# Changing a nanobody against a Bacteroidota protein

The target is a carboxypeptidase regulatory-like domain-containing protein from Bacteroidota, possibly just one domain of it. The site combines strands bearing Trp, Ile and charged side chains with nearby polar loops. All structures and binding effects here are computed, not measured in a laboratory.

Target sequence: MKFTGIKLAAITFAAAGLFAFNSLRSGSIKGTVSPAEGGVRAWAESSTDTLRAPVINGSYEITDAKPGSYKVIIEAKPPYKNAAKDGITVTDGQAADAGEIKLEK

Starting nanobody: QVQLQESGGGLVQAGGSLRLSCTVSGRTLSGPAMGWFRQAAGKGREFVAAMDWEDGNTYHTDSVKGRFTISKDSAKNTMYLQMNSLKPEDTAVYYCAHFIMLTGGIDIDFIDNWGQGTQVTVSS

This is the structural model for those sequences.
């Protein structure tokens, strides 16, 4: 448990971290959603963590992302379906750009 | 790599009880929800019960409310499903899962972390 340390477990807190910092060793995941009004939240899942941030004006930034491979999930609102993008790699201290995720109905 | 292991299934007569366990092994699980799904022969997987891991709120499908209770033991990384007043229609393979609660409800297509399943058979 201590080695996963940050069991803060689903815990890293999207809104609180939007402008917080370039954490030592933590990176971030940013991206866009189209149409801009279709996304509610962006989630990032790795083998050990689940993180989130709100989608604001079609953009998001998920902070406090430990290095690793993530699946980004866009939580959409009706009539749009949820969407996902795999293979988003965060390296030490770097911002990963997930690019645009286009929502479909 | 997180692994989920169910146990506690078996054969029971209608009106009986079983307690299922789902133990998380490997690294510490992080995520917003854990829950139980079931799949009867010839049907898709359906939601049974879930718990928000952070705030402890629980959710049950209507057909099991009052009969099934979901709980956890965080020290053991284990989730439980207490199933009382079992009916033949509860017969299924029961799966535990780790997942994100999305707008519009639970989207099974977005659940990647499943256990292997445990059979529950309720005889008349």

Numbering is sequential along each chain, with no antibody scheme. Each step changes the parent, the best design so far.

## F110Y

Is F110Y predicted to outperform the parent? No, they perform alike. In the binder's CDR3, Phe110 rests against the target's Ile73, Asn82, Ala83 and Ala84. Tyrosine gives up the alanines but hydrogen-bonds to the Asn82 backbone, perhaps an even trade. The parent stays.

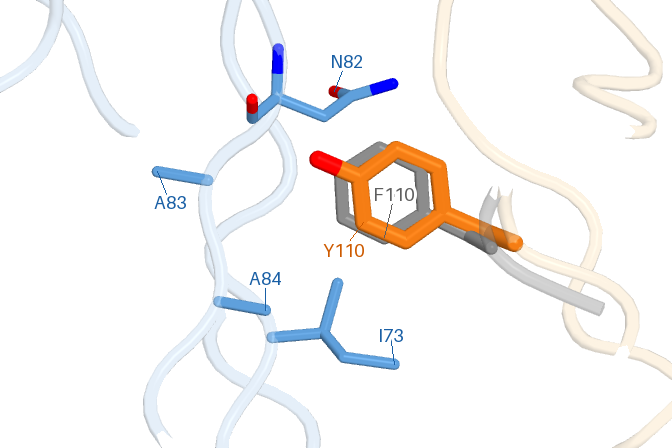
F110Y beside Ile73, Asn82, Ala83 and Ala84, with the old side chain gray, the new one orange and target residues blue. Each close-up shows one of several predicted models, with close polar atoms joined by dashes; some don't hold up in repeat predictions, and the text doesn't count them.

## S30P and L102E

Is modelled binding worse or better with S30P and L102E? Worse, and the variant cannot be placed reliably. The binder's Ser30 in CDR1 only grazes the target, while Leu102 in CDR3 lies against the target's Ile73, Glu75 and Asn82. Glutamate could repel Glu75, but proline may share the blame. Both are dropped.

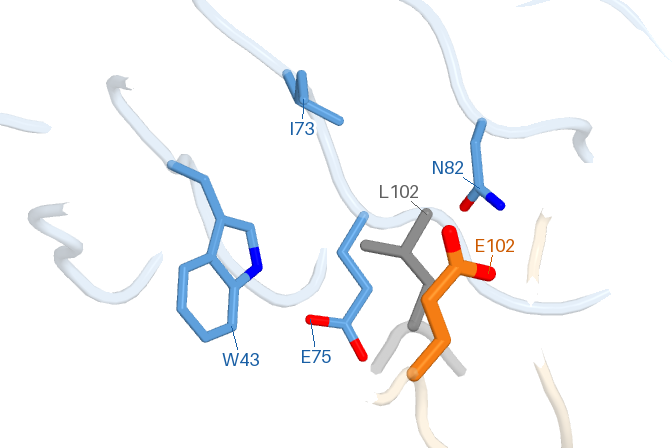
L102E laid onto the parent's pose, with target Trp43, Ile73, Glu75 and Asn82.

## G31S

Is G31S expected to hurt binding? No, it is essentially neutral. The binder's Gly31 in CDR1 brushes the target's Thr50, and serine finds no lasting partner, so little seems at stake. Glycine stays.

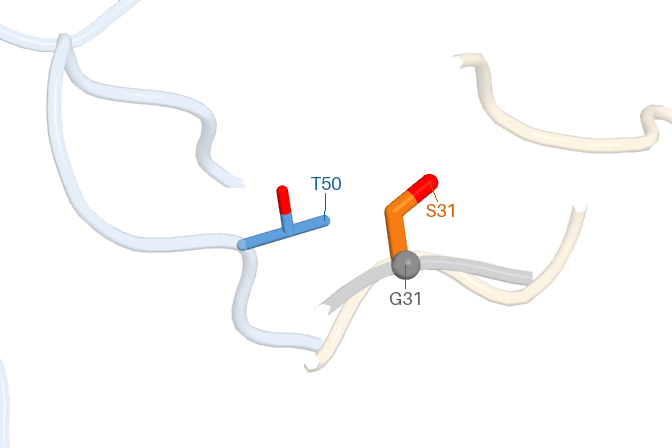
G31S near target Thr50, with the old binder laid onto the new pose.

## D112L

What is the likely effect of D112L? No real change in predicted binding. In CDR3, the binder trades a salt bridge to the target's Lys71 for leucine packing against Glu45. The bridge appears replaceable, but the parent keeps it.

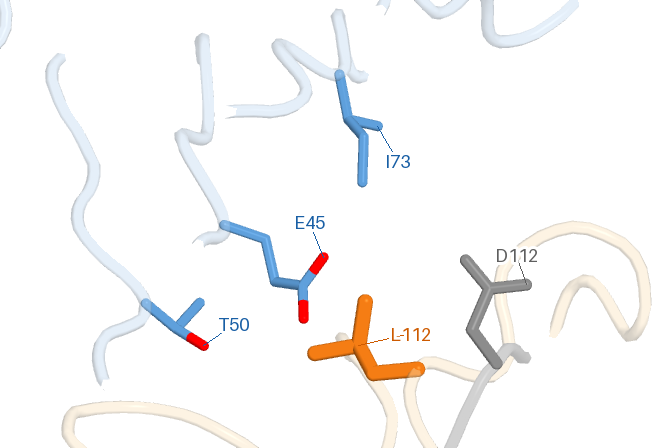
D112L near target Glu45, Thr50 and Ile73, with the old binder laid onto the new pose.

## T103K

How does T103K compare with the parent in predicted affinity? It falls short, with no dependable pose. The binder's Thr103 in CDR3 hydrogen-bonds to the target's Glu75 through both side chain and backbone. Lysine might seem a natural partner, but its charge may sit poorly near the target's Arg41. Threonine stays.

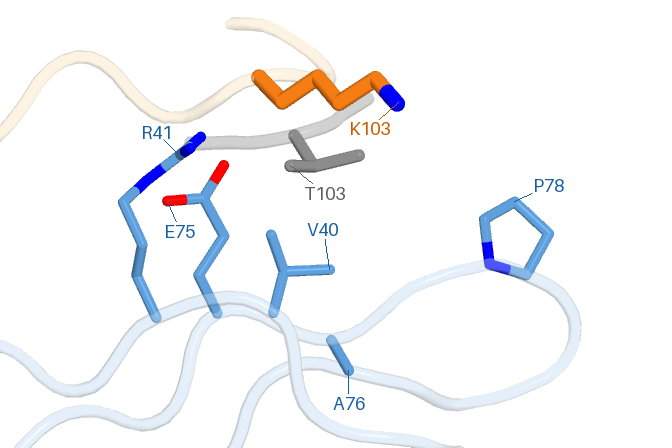
T103K with target Val40, Arg41, Glu75, Ala76 and Pro78.

## E54L

How does E54L alter modelled recognition of the target? Recognition improves greatly. The binder's Glu54 in CDR2 has no stable contact, whereas leucine settles against the target's Trp43 and Arg52 as the pose shifts. A nonpolar side chain probably suits the tryptophan ring and arginine's hydrocarbon stem. This becomes the parent.

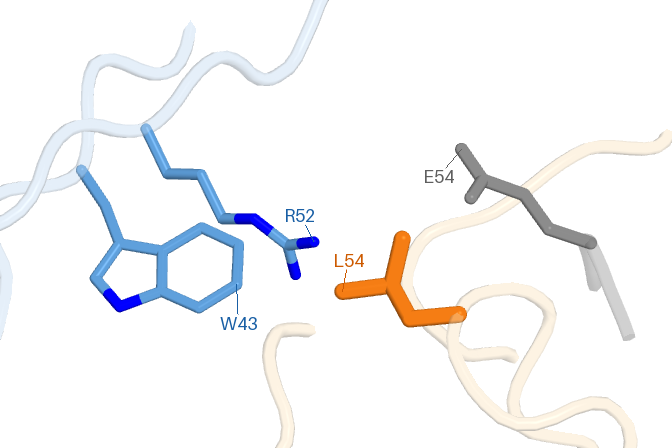
E54L with target Trp43 and Arg52, the old binder laid onto the new pose.

## F110Y alongside Leu54

Is F110Y predicted to outperform this new parent? No, it underperforms. The binder's tyrosine again bonds to the target's Asn82 backbone, but now loses Ile73 and Ala83. The hydrogen bond seems at best to offset lost packing, depending on context. Phenylalanine stays.

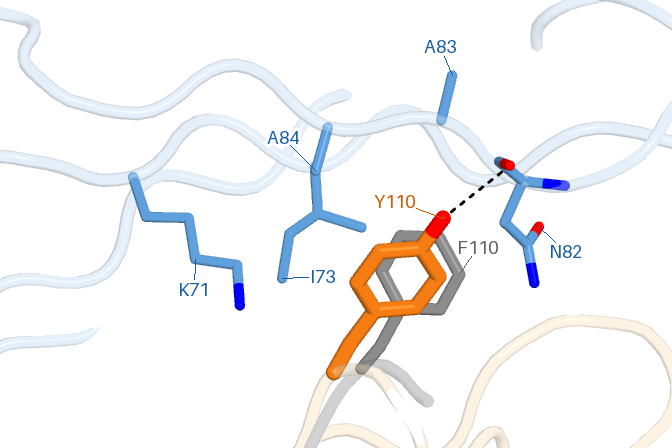
F110Y with target Lys71, Ile73, Asn82, Ala83 and Ala84.

## F110L

Is computed binding worse or better with F110L? Worse. Of the binder ring's target partners, leucine keeps only Asn82, though its backbone bonds to Lys71. The pose shifts, and new hydrogen bonds elsewhere come with lost packing at binder positions 54, 102 and 103. Leucine is probably too small for this patch, and is dropped.

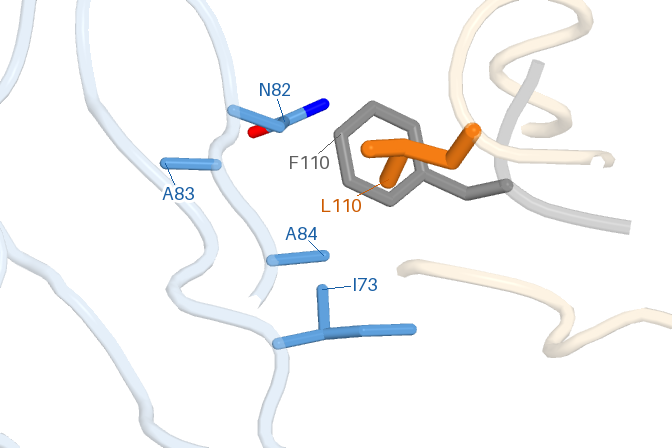
F110L with target Ile73, Asn82, Ala83 and Ala84.

## L54I and I108L

Are L54I and I108L expected to hurt binding? No, together they help. The binder's Ile54 keeps the target's Arg52 but loses Trp43, and binder Arg27 now touches target Asp49. Position 108 in CDR3 has no steady contact before or after. The contacts do not explain the gain, and neither change can claim it alone. Both carry forward.

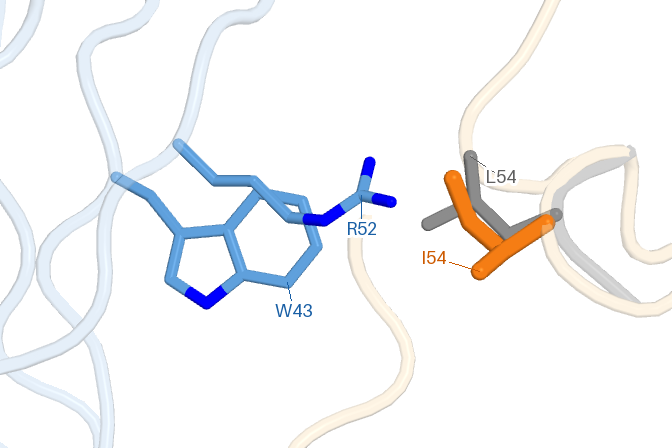
L54I with target Trp43 and Arg52.

## L102F

What is the likely effect of L102F? A large gain in predicted binding. In this parent, the binder's Leu102 touches the target's Glu75 and Asn82; phenylalanine reaches Ile73 as well. The binder's Ile54 also meets Trp43, and its Thr103 exchanges packing on Glu75 for a hydrogen bond to Arg41. The broader ring plausibly fills the space better. This becomes the parent.

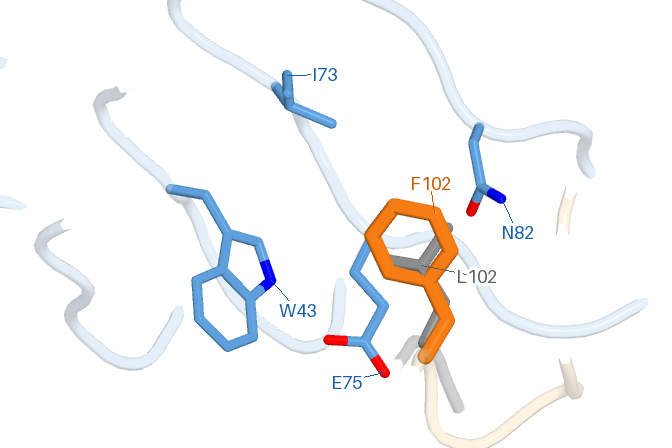
L102F with target Trp43, Ile73, Glu75 and Asn82.

## H98K and T103Q

How does a variant with H98K and T103Q compare in predicted affinity? It matches the parent closely. In CDR3, the binder's His98 skims the target's Glu45 and Thr50, and lysine finds no regular partner. Gln103 loses threonine's side-chain bonds to the target's Arg41 and Glu75 but keeps the backbone bond to Glu75, which may matter more. Neither change is kept.

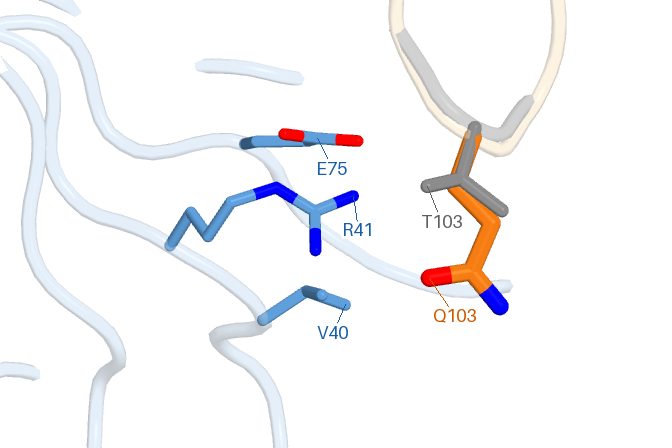
T103Q with target Val40, Arg41 and Glu75.

## I100E

How does I100E alter modelled recognition? It worsens sharply, leaving no trustworthy pose. The binder's Ile100 in CDR3 sits against the target's Trp43 and Thr50. Glutamate presumably spoils that fit while bringing negative charge near the target's Glu45. Isoleucine stays.

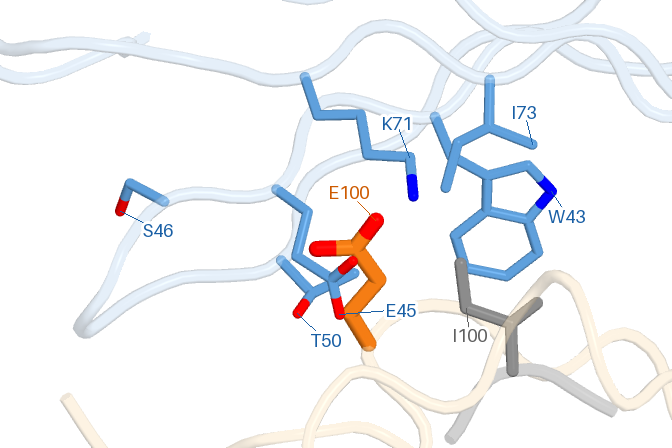
I100E laid onto the parent's pose, with target Trp43, Glu45, Ser46, Thr50, Lys71 and Ile73.

## D107S

Is D107S predicted to outperform the parent? No, it underperforms. The binder's Asp107 in CDR3 hydrogen-bonds to the target's Asn82, which the shorter serine hardly reaches. Binder Phe110 also loses target Ala84, so aspartate may help seat the loop. It stays.

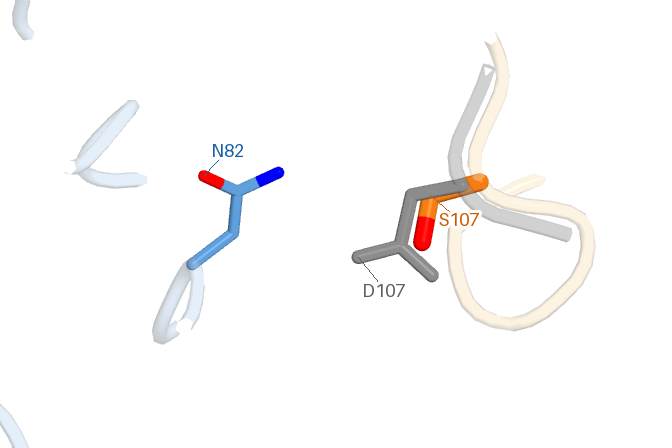
D107S with target Asn82.

## I111D

Is computed binding worse or better with I111D? Far worse. Neither residue at this binder position holds a contact with the target, so contacts offer no explanation. Isoleucine may support the shape of CDR3, and it is retained.

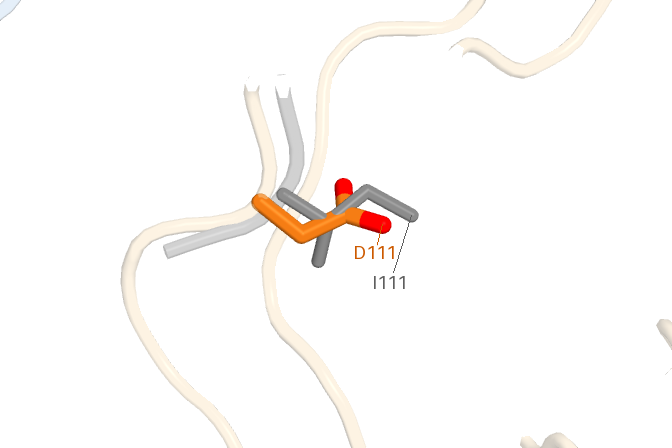
I111D, with no target residue close enough to draw.

## I100L

Is I100L expected to hurt binding? Yes, badly, and the pose becomes uncertain. Leucine matches the binder's isoleucine in size and greasiness but branches farther from the backbone. The fit against the target's Trp43 and Thr50 therefore seems to depend on shape. The parent stands.

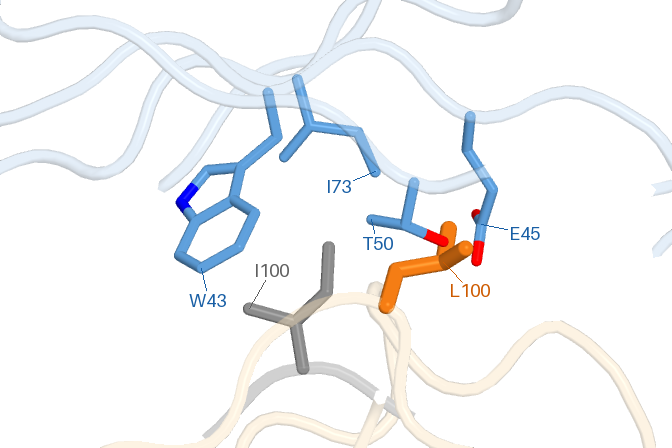
I100L laid onto the parent's pose, with target Trp43, Glu45, Thr50 and Ile73.

## P32K and I54P

What is the likely effect of P32K with I54P? A loss in predicted binding. In CDR1, the binder's Lys32 keeps proline's contact with the target's Thr50 and forms a salt bridge to Glu45, but abandons Trp43. Binder Pro54 lets go of Trp43 and Arg52, and the pose shifts. Uncovering the tryptophan may cost more than the bridge returns, though the changes cannot be separated. Both are dropped.

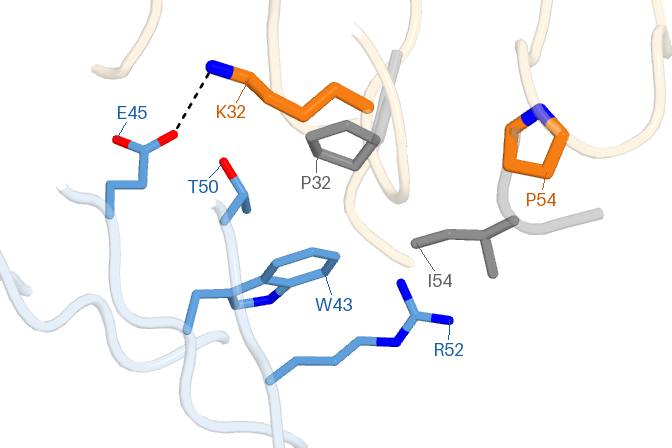
P32K and I54P with target Trp43, Glu45, Thr50 and Arg52.

## I100V and D107K

How does a variant with I100V and D107K compare in predicted affinity? It falls far short, with no convincing pose. Valine shortens the binder side chain facing the target's Trp43 and Thr50, while lysine replaces the aspartate bonded to the target's Asn82. Either could be responsible, and neither is kept.

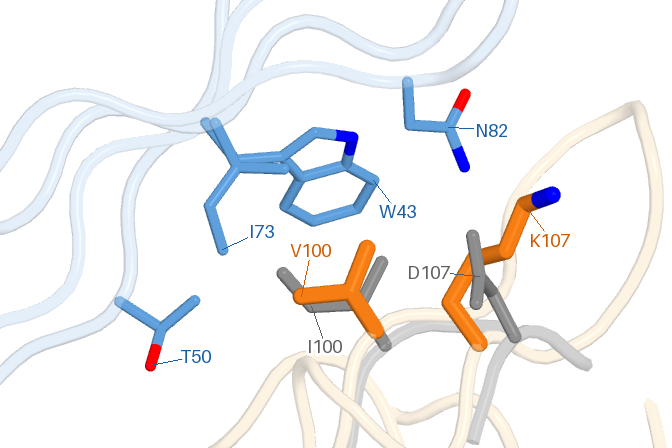
I100V and D107K with target Trp43, Thr50, Ile73 and Asn82.

## I100F

How does I100F alter modelled recognition? It worsens greatly. The binder's phenylalanine keeps the target's Trp43 but swaps Thr50 for Ile73. Despite new contacts elsewhere, binder Arg27 loses target Thr48 and binder Ile54 loses target Arg52. The ring probably disturbs a space that suits isoleucine, and the parent stays.

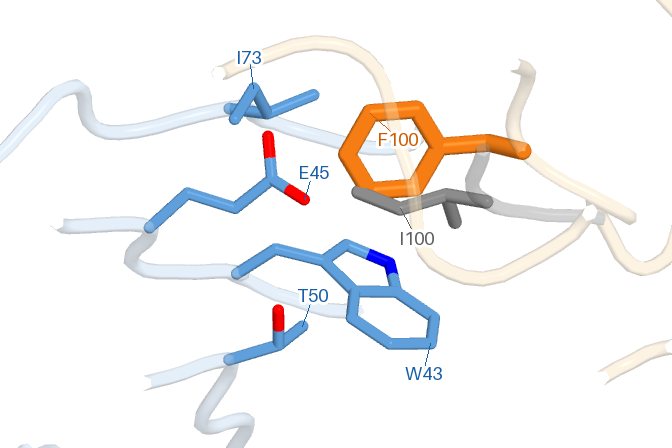
I100F with target Trp43, Glu45, Thr50 and Ile73.

## What this target wants

The best design carries E54I, L102F and I108L. It is predicted to bind far better than the start, with a confidently modelled interface.

Final nanobody: QVQLQESGGGLVQAGGSLRLSCTVSGRTLSGPAMGWFRQAAGKGREFVAAMDWIDGNTYHTDSVKGRFTISKDSAKNTMYLQMNSLKPEDTAVYYCAHFIMFTGGIDLDFIDNWGQGTQVTVSS

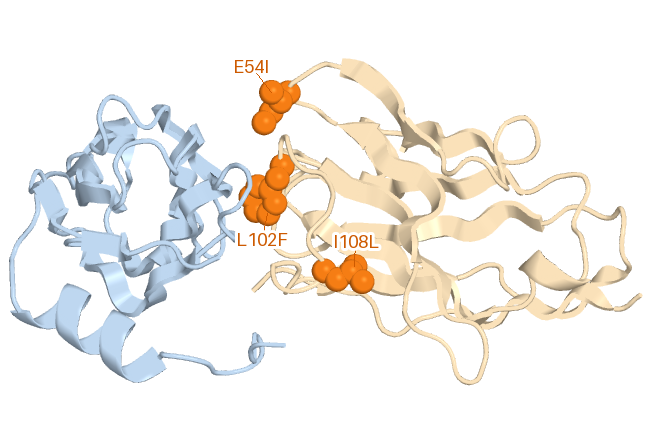
The final complex, with the target pale blue, the binder pale orange and side chains that differ from the start as orange spheres.

The predictions favor nonpolar cover over the target's Trp43. The binder's Pro32 and Ile100 share it with Thr50, and leucine or isoleucine at binder position 54 extends the cover to Arg52. Position 100 appears to need isoleucine's particular shape, since even leucine fares far worse.

Around the target's Ile73 and Asn82, they favor phenylalanine at binder positions 102 and 110, with Asp107 supplying a hydrogen bond to Asn82. Binder position 103 seems to suit an uncharged polar residue whose backbone can reach the target's Glu75. The binder's Arg27 holds the target's Thr48, though it is never varied, while positions 31 and 112 tolerate the substitutions tried.

The predictions argue against adding charge at binder positions 100, 103 or 111, shrinking residues 107 or 110, and giving up broad packing for an isolated polar contact. They also favor keeping the binder's Ile111, even though it has no steady contact with the target.